The binder, a nanobody, covered a largely helical surface of a TetR family transcriptional regulator from Micromonosporaceae, where a row of aspartates ran beside hydrophobic patches and a neighbouring loop. All structures were computed, and every effect on binding was estimated from the modelled interface rather than measured.

Target sequence: MTKLGDLIRALADADWDHVDALVDELDRANWEDGLQVVGAAFAVAVNRRFGPGTTPADVARYVSSARANYHDGSALPALEMEGLIRAAIGEPELADNIPPAVALGVEVFILGQLLQDAHLMPEQLDEFIAEAERTAAEYR

Starting binder sequence: QLQLVESGGGLVQAGGSMRLSCAASRNIIIDKIGWHRQAPGKQRELVAKITLFNTNYADSVKGRFTISRDNTKNTVYLQMNSLKVEDTAVYYCAAKAILEEGDYWGQGTQVTVSS

Numbering ran sequentially along each chain, without an antibody scheme. At the start, binder Phe53 in CDR2 and Leu99 in CDR3 occupied separate hydrophobic patches, while CDR1 lay along target residues Ala101 to Gly105.

The first design, bearing histidine in place of Lys32 in CDR1, was predicted to engage the target about as tightly as the starting binder. Lysine had formed a salt bridge with target Asp24 and a hydrogen bond to the Asp20 backbone, whereas histidine only rested against both. The contacts did not explain why this cost so little. The starting binder was retained.

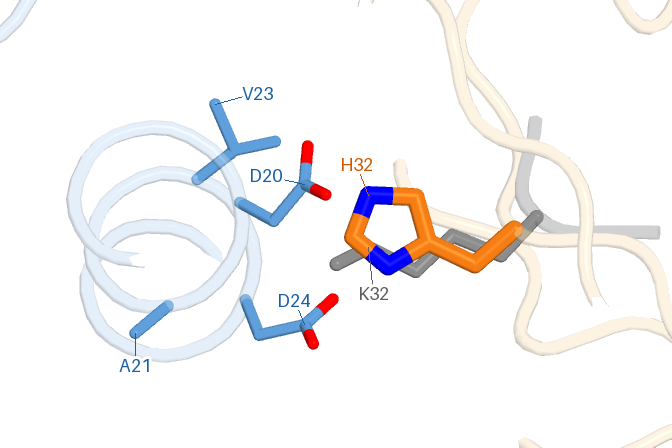
Histidine in place of Lys32 near target Asp20 and Asp24, with the old side chain gray, the new one orange and target residues blue. Here and below, any dashes link polar atoms that lie close in one sampled model; the description keeps to bonds found in a majority of the models.

With arginine in place of Lys32, lysine in place of Ile50 and serine in place of Thr51, the expected effect on affinity was beneficial. Arginine formed salt bridges with both target Asp20 and Asp24. In CDR2, lysine paired with target Asp72 where isoleucine had made no lasting contact, and serine preserved the hydrogen bond to target Asp20. Better charge pairing probably helped, though no substitution was isolated. All three were carried forward.

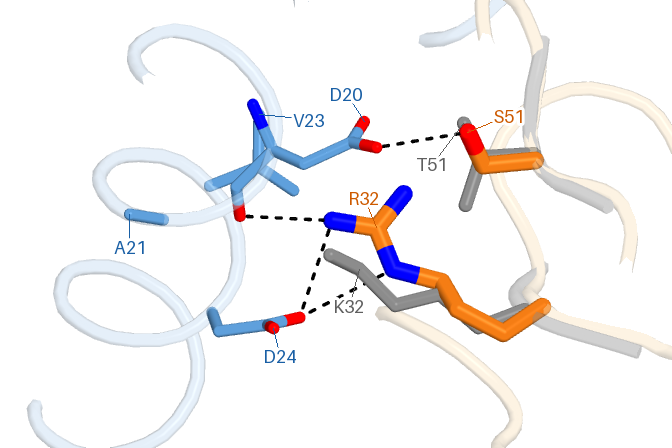
Arginine in place of Lys32 and serine in place of Thr51, near target Asp20, Val23 and Asp24.

Modelled with the target, the design with phenylalanine in place of Leu99 seemed a far weaker binder. Leucine had nestled among target Trp31, Leu35, Pro100, Ala101 and Leu104, its backbone hydrogen-bonded to Asp27. The variant could not be placed reliably, suggesting that this pocket suited a branched side chain better than a larger, rigid ring.

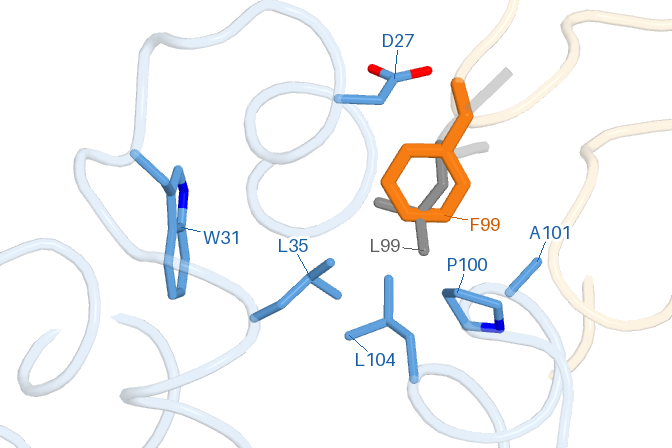
Phenylalanine in place of Leu99, with target Trp31, Leu35 and Leu104.

As for leucine in place of Ile98 in CDR3, predicted binding improved. Isoleucine had leaned on target Val23 and Asp27, while leucine reached target Leu104. Moving the branch point outward may have given a better hydrophobic fit. This became the best design so far.

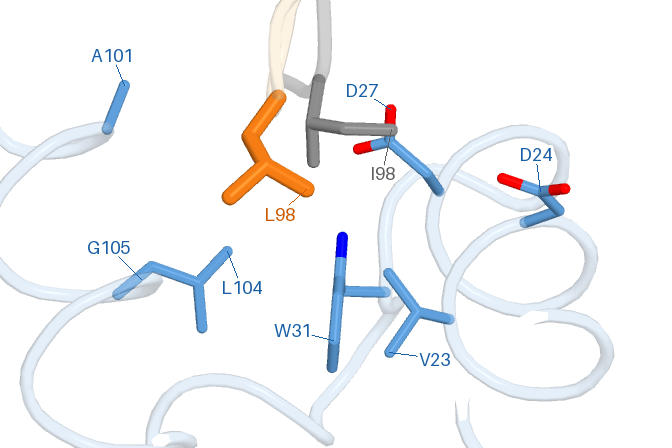
Leucine in place of Ile98, with target Val23, Asp27 and Leu104.

The binder bearing tyrosine in place of Ile29, threonine in place of Lys50 and lysine in place of Asn56 was predicted to hold less tightly than the best design so far. Tyrosine extended a contact with target Ala75 to Pro77 and Val102. Threonine lost what was by now a faint contact with target His71 and Asp72, and lysine, like asparagine, only grazed target Asp17. Binder Phe53 also left target Leu11, but no single cause stood out.

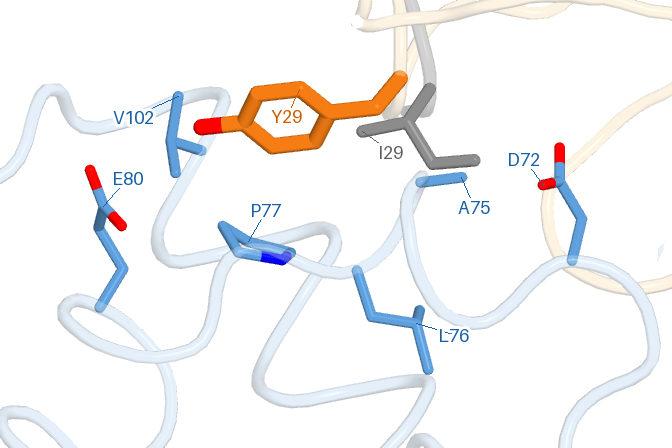
Tyrosine in place of Ile29, with target Ala75, Pro77 and Val102.

For phenylalanine in place of Ser51 and histidine in place of Leu99, the computed effect on affinity was severely detrimental. No dependable binding arrangement emerged. Phenylalanine could not supply serine's hydrogen bond to target Asp20, and histidine brought a polar ring to a hydrophobic pocket. Either might have been responsible.

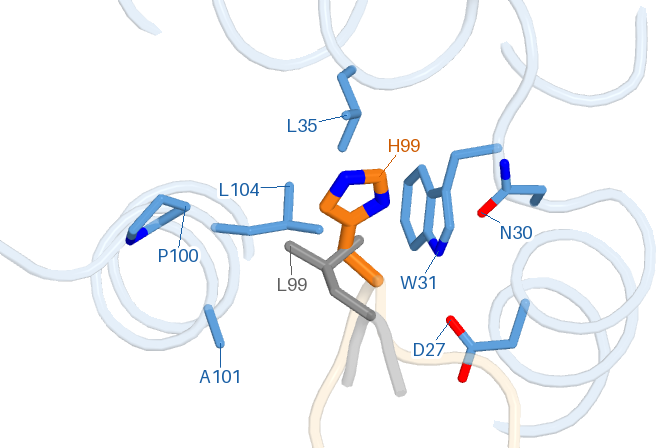
Histidine in place of Leu99, with target Asp27, Trp31 and Leu35.

The design with isoleucine in place of Lys50, threonine in place of Ser51 and phenylalanine in place of Leu99 appeared, as modelled, to be a weaker binder. Isoleucine only brushed target Asp72, and threonine added packing to the hydrogen bond with target Asp20. This time phenylalanine retained leucine's partners, although binder Phe53 lost target Leu11. Touching the same residues apparently did not ensure an equally good fit.

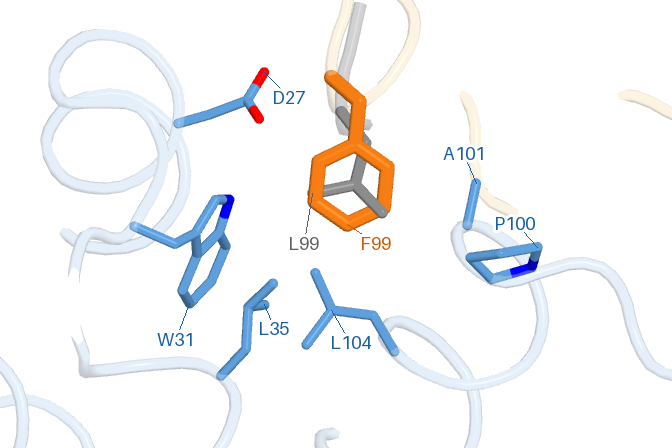
Phenylalanine in place of Leu99, with target Trp31, Pro100 and Ala101.

With alanine in place of Arg32, tyrosine in place of Leu52 and lysine in place of Asn56, predicted binding suffered greatly. Arginine had been bridging target Asp24 and Asp27, leucine had lain against target Tyr70, Gly105 and Phe109, and asparagine had made only glancing contacts. The variant's position was too uncertain to interpret, leaving lost charge and added bulk as possible causes.

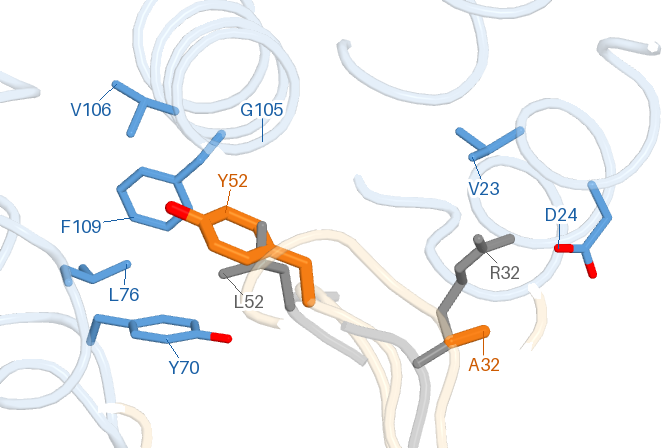
Tyrosine in place of Leu52 and alanine in place of Arg32, with target Asp24, Tyr70 and Phe109.

The binder bearing phenylalanine in place of Ile30 and threonine in place of Ser51 was predicted to engage the target more tightly than the best design so far. Isoleucine had touched target Ala101 and Val102, whereas the ring spanned Leu76, Pro77, Val102, Gly105 and Val106, plausibly filling room left by the glycine. Threonine kept the hydrogen bond to target Asp20 and also packed against it. Either could have contributed, and both were carried forward.

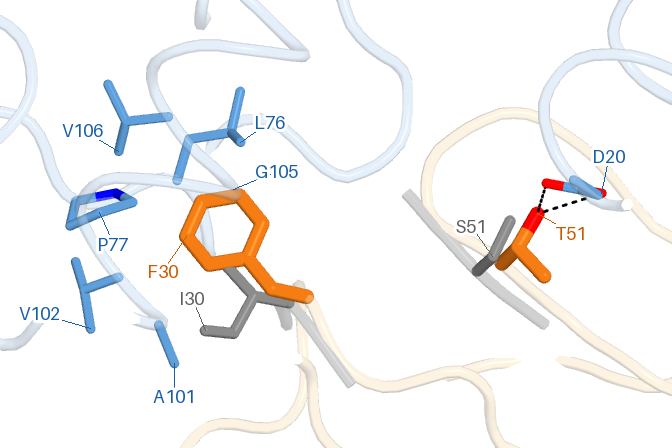
Phenylalanine in place of Ile30 and threonine in place of Ser51, with target Asp20, Leu76 and Val106.

The expected effect on affinity of alanine in place of Arg32 and lysine in place of Leu99 was strongly detrimental. No convincing complex formed. Alanine could not replace the salt bridges to target Asp24 and Asp27, and lysine would presumably have had to bury a charge where leucine had met hydrophobic neighbours.

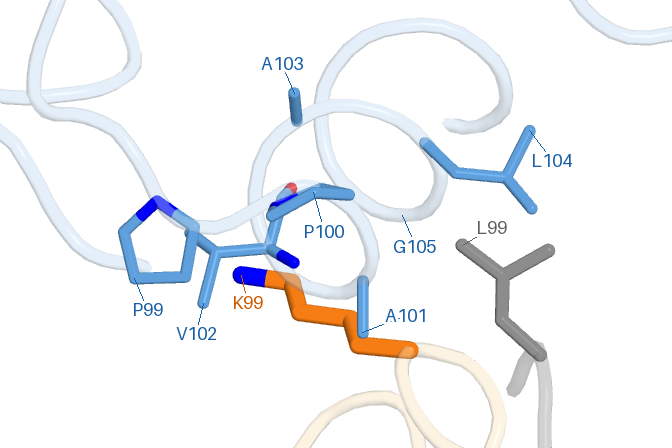
Lysine in place of Leu99, overlaid on the earlier design's pose, with target Pro100, Ala101 and Leu104.

In its modelled complex, the design with serine in place of Phe30 and valine in place of Asn56 looked a much weaker binder. Serine exchanged the ring's broad packing for a hydrogen bond to the backbone of target Ala101, probably a poor trade on so nonpolar a patch. Valine also gave up asparagine's hydrogen bond to target Asp17.

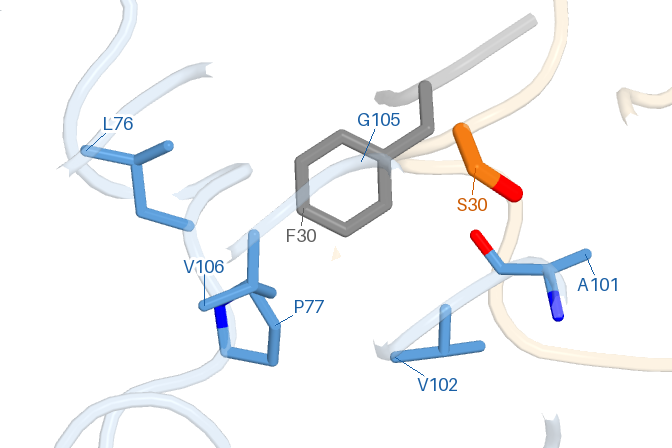
Serine in place of Phe30, with target Leu76, Ala101 and Val106.

With tyrosine in place of Arg32, predicted binding suffered. Tyrosine hydrogen-bonded to the backbone of target Asp20 and rested on Asp24, but lacked arginine's salt bridges to Asp24 and Asp27 and its packing on Val23. Since histidine had earlier matched lysine here, arginine's advantage may have involved reach and shape as well as charge.

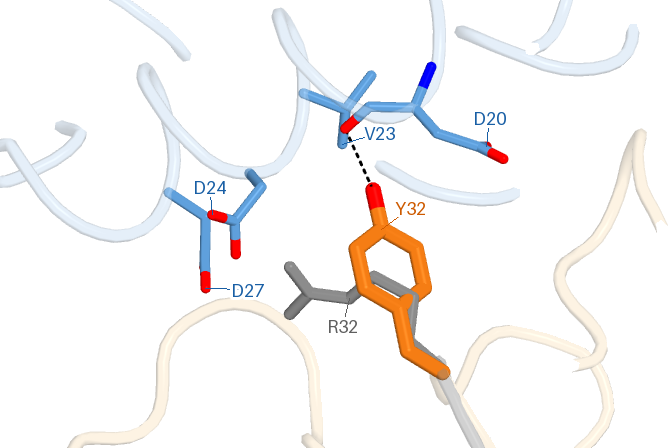
Tyrosine in place of Arg32, with target Asp20, Val23, Asp24 and Asp27.

The binder bearing valine in place of Ile29, isoleucine in place of Thr51 and phenylalanine in place of Leu99 was predicted to hold far less tightly than the best design so far. Valine still touched target Ala75, but isoleucine had no hydroxyl to offer target Asp20. Phenylalanine met target Leu26 and no longer Trp31. The missing hydrogen bond may have compounded an awkward fit in that pocket.

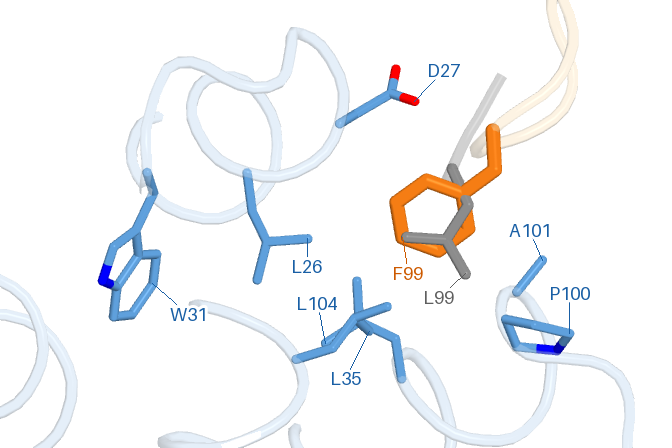
Phenylalanine in place of Leu99, with target Leu26, Trp31 and Leu35.

For aspartate in place of Leu52 and glycine in place of Phe53, the computed effect on affinity was heavily detrimental. Aspartate hydrogen-bonded to target Tyr70 but lost leucine's packing on Tyr70 and Phe109. Glycine scarcely reached target Trp16, where the ring had sat among Leu11, Trp16, Val19, Val108 and Phe109. Together they seemed to strip CDR2 of its hydrophobic anchor.

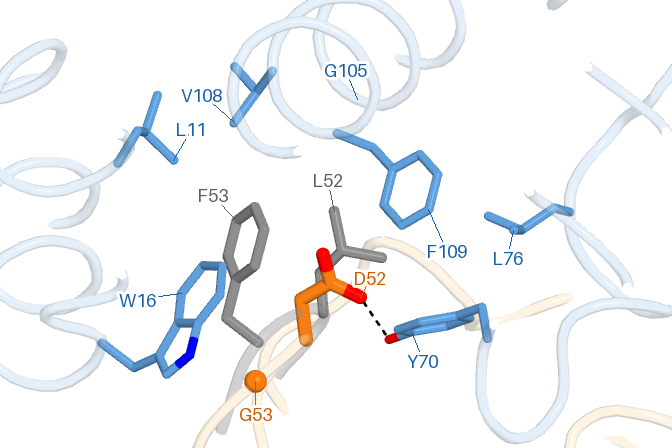
Glycine in place of Phe53 and aspartate in place of Leu52, with target Trp16, Tyr70 and Phe109.

The design with glutamate in place of Leu98 was modelled as a far weaker binder. Glutamate kept the contact with target Leu104 and added Ala101 and a hydrogen bond to the Gly105 backbone, but its charge lay close to Asp27. Repulsion and partial burial of the carboxylate probably outweighed those gains. Binder Leu99 also lost target Trp31.

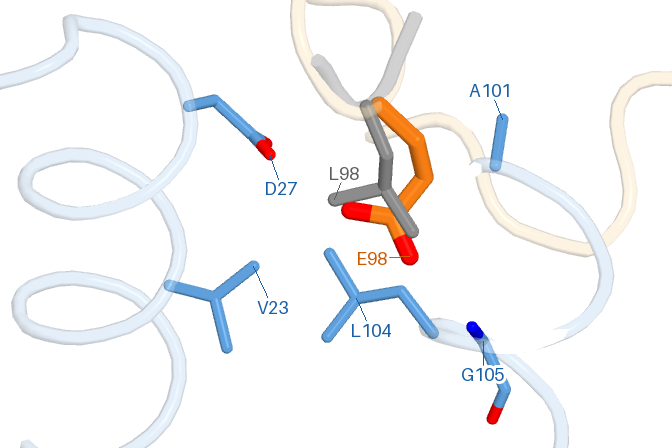
Glutamate in place of Leu98, with target Asp27, Leu104 and Gly105.

As for isoleucine in place of Phe30, arginine in place of Lys50 and aspartate in place of Asn56, predicted binding declined. Arginine turned faint contacts into a hydrogen bond with target His71 and a salt bridge with Asp72. This apparently could not offset the other changes: isoleucine reached only target Ala101 and Val102, and aspartate set a like charge beside target Asp17, formerly a hydrogen-bond partner.

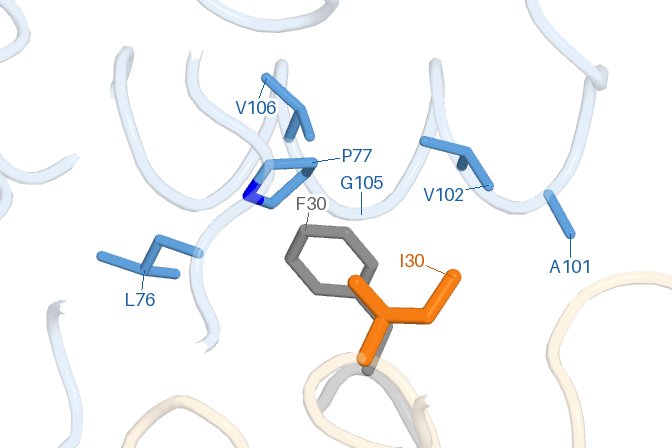
Isoleucine in place of Phe30, with target Pro77, Ala101 and Val102.

The best design overall carried phenylalanine in place of Ile30, arginine in place of Lys32, lysine in place of Ile50 and leucine in place of Ile98, with position 51 back at threonine. It was predicted to bind far better than the start, through a confidently modelled interface.

Final binder sequence: QLQLVESGGGLVQAGGSMRLSCAASRNIIFDRIGWHRQAPGKQRELVAKKTLFNTNYADSVKGRFTISRDNTKNTVYLQMNSLKVEDTAVYYCAAKALLEEGDYWGQGTQVTVSS

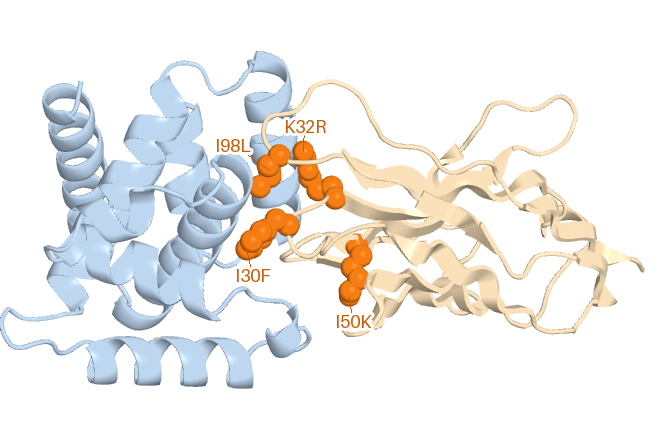
The whole final complex, with the target pale blue, the binder pale orange and side chains that differ from the start as orange spheres.

The predictions favored hydrophobic side chains shaped to each patch: binder Phe30 against target Leu76, Pro77 and Val106, binder Leu98 against target Leu104, and binder Leu99 beside target Trp31 and Leu35. Binder Leu52 and Phe53 supplied the packing around target Trp16, Tyr70 and Phe109. Facing the target's aspartates, the preferred binder residues were Arg32, a small hydroxyl-bearing side chain at 51 and Asn56. Single substitutions supported the choices at binder positions 32, 98 and 99, while the others rested on combined changes, and the role of Lys50 stayed uncertain. The predictions weighed against rings or charge at binder position 99, loss of hydrophobic bulk at 30, 52 and 53, and acidic side chains near the target's aspartates, most clearly at binder position 98.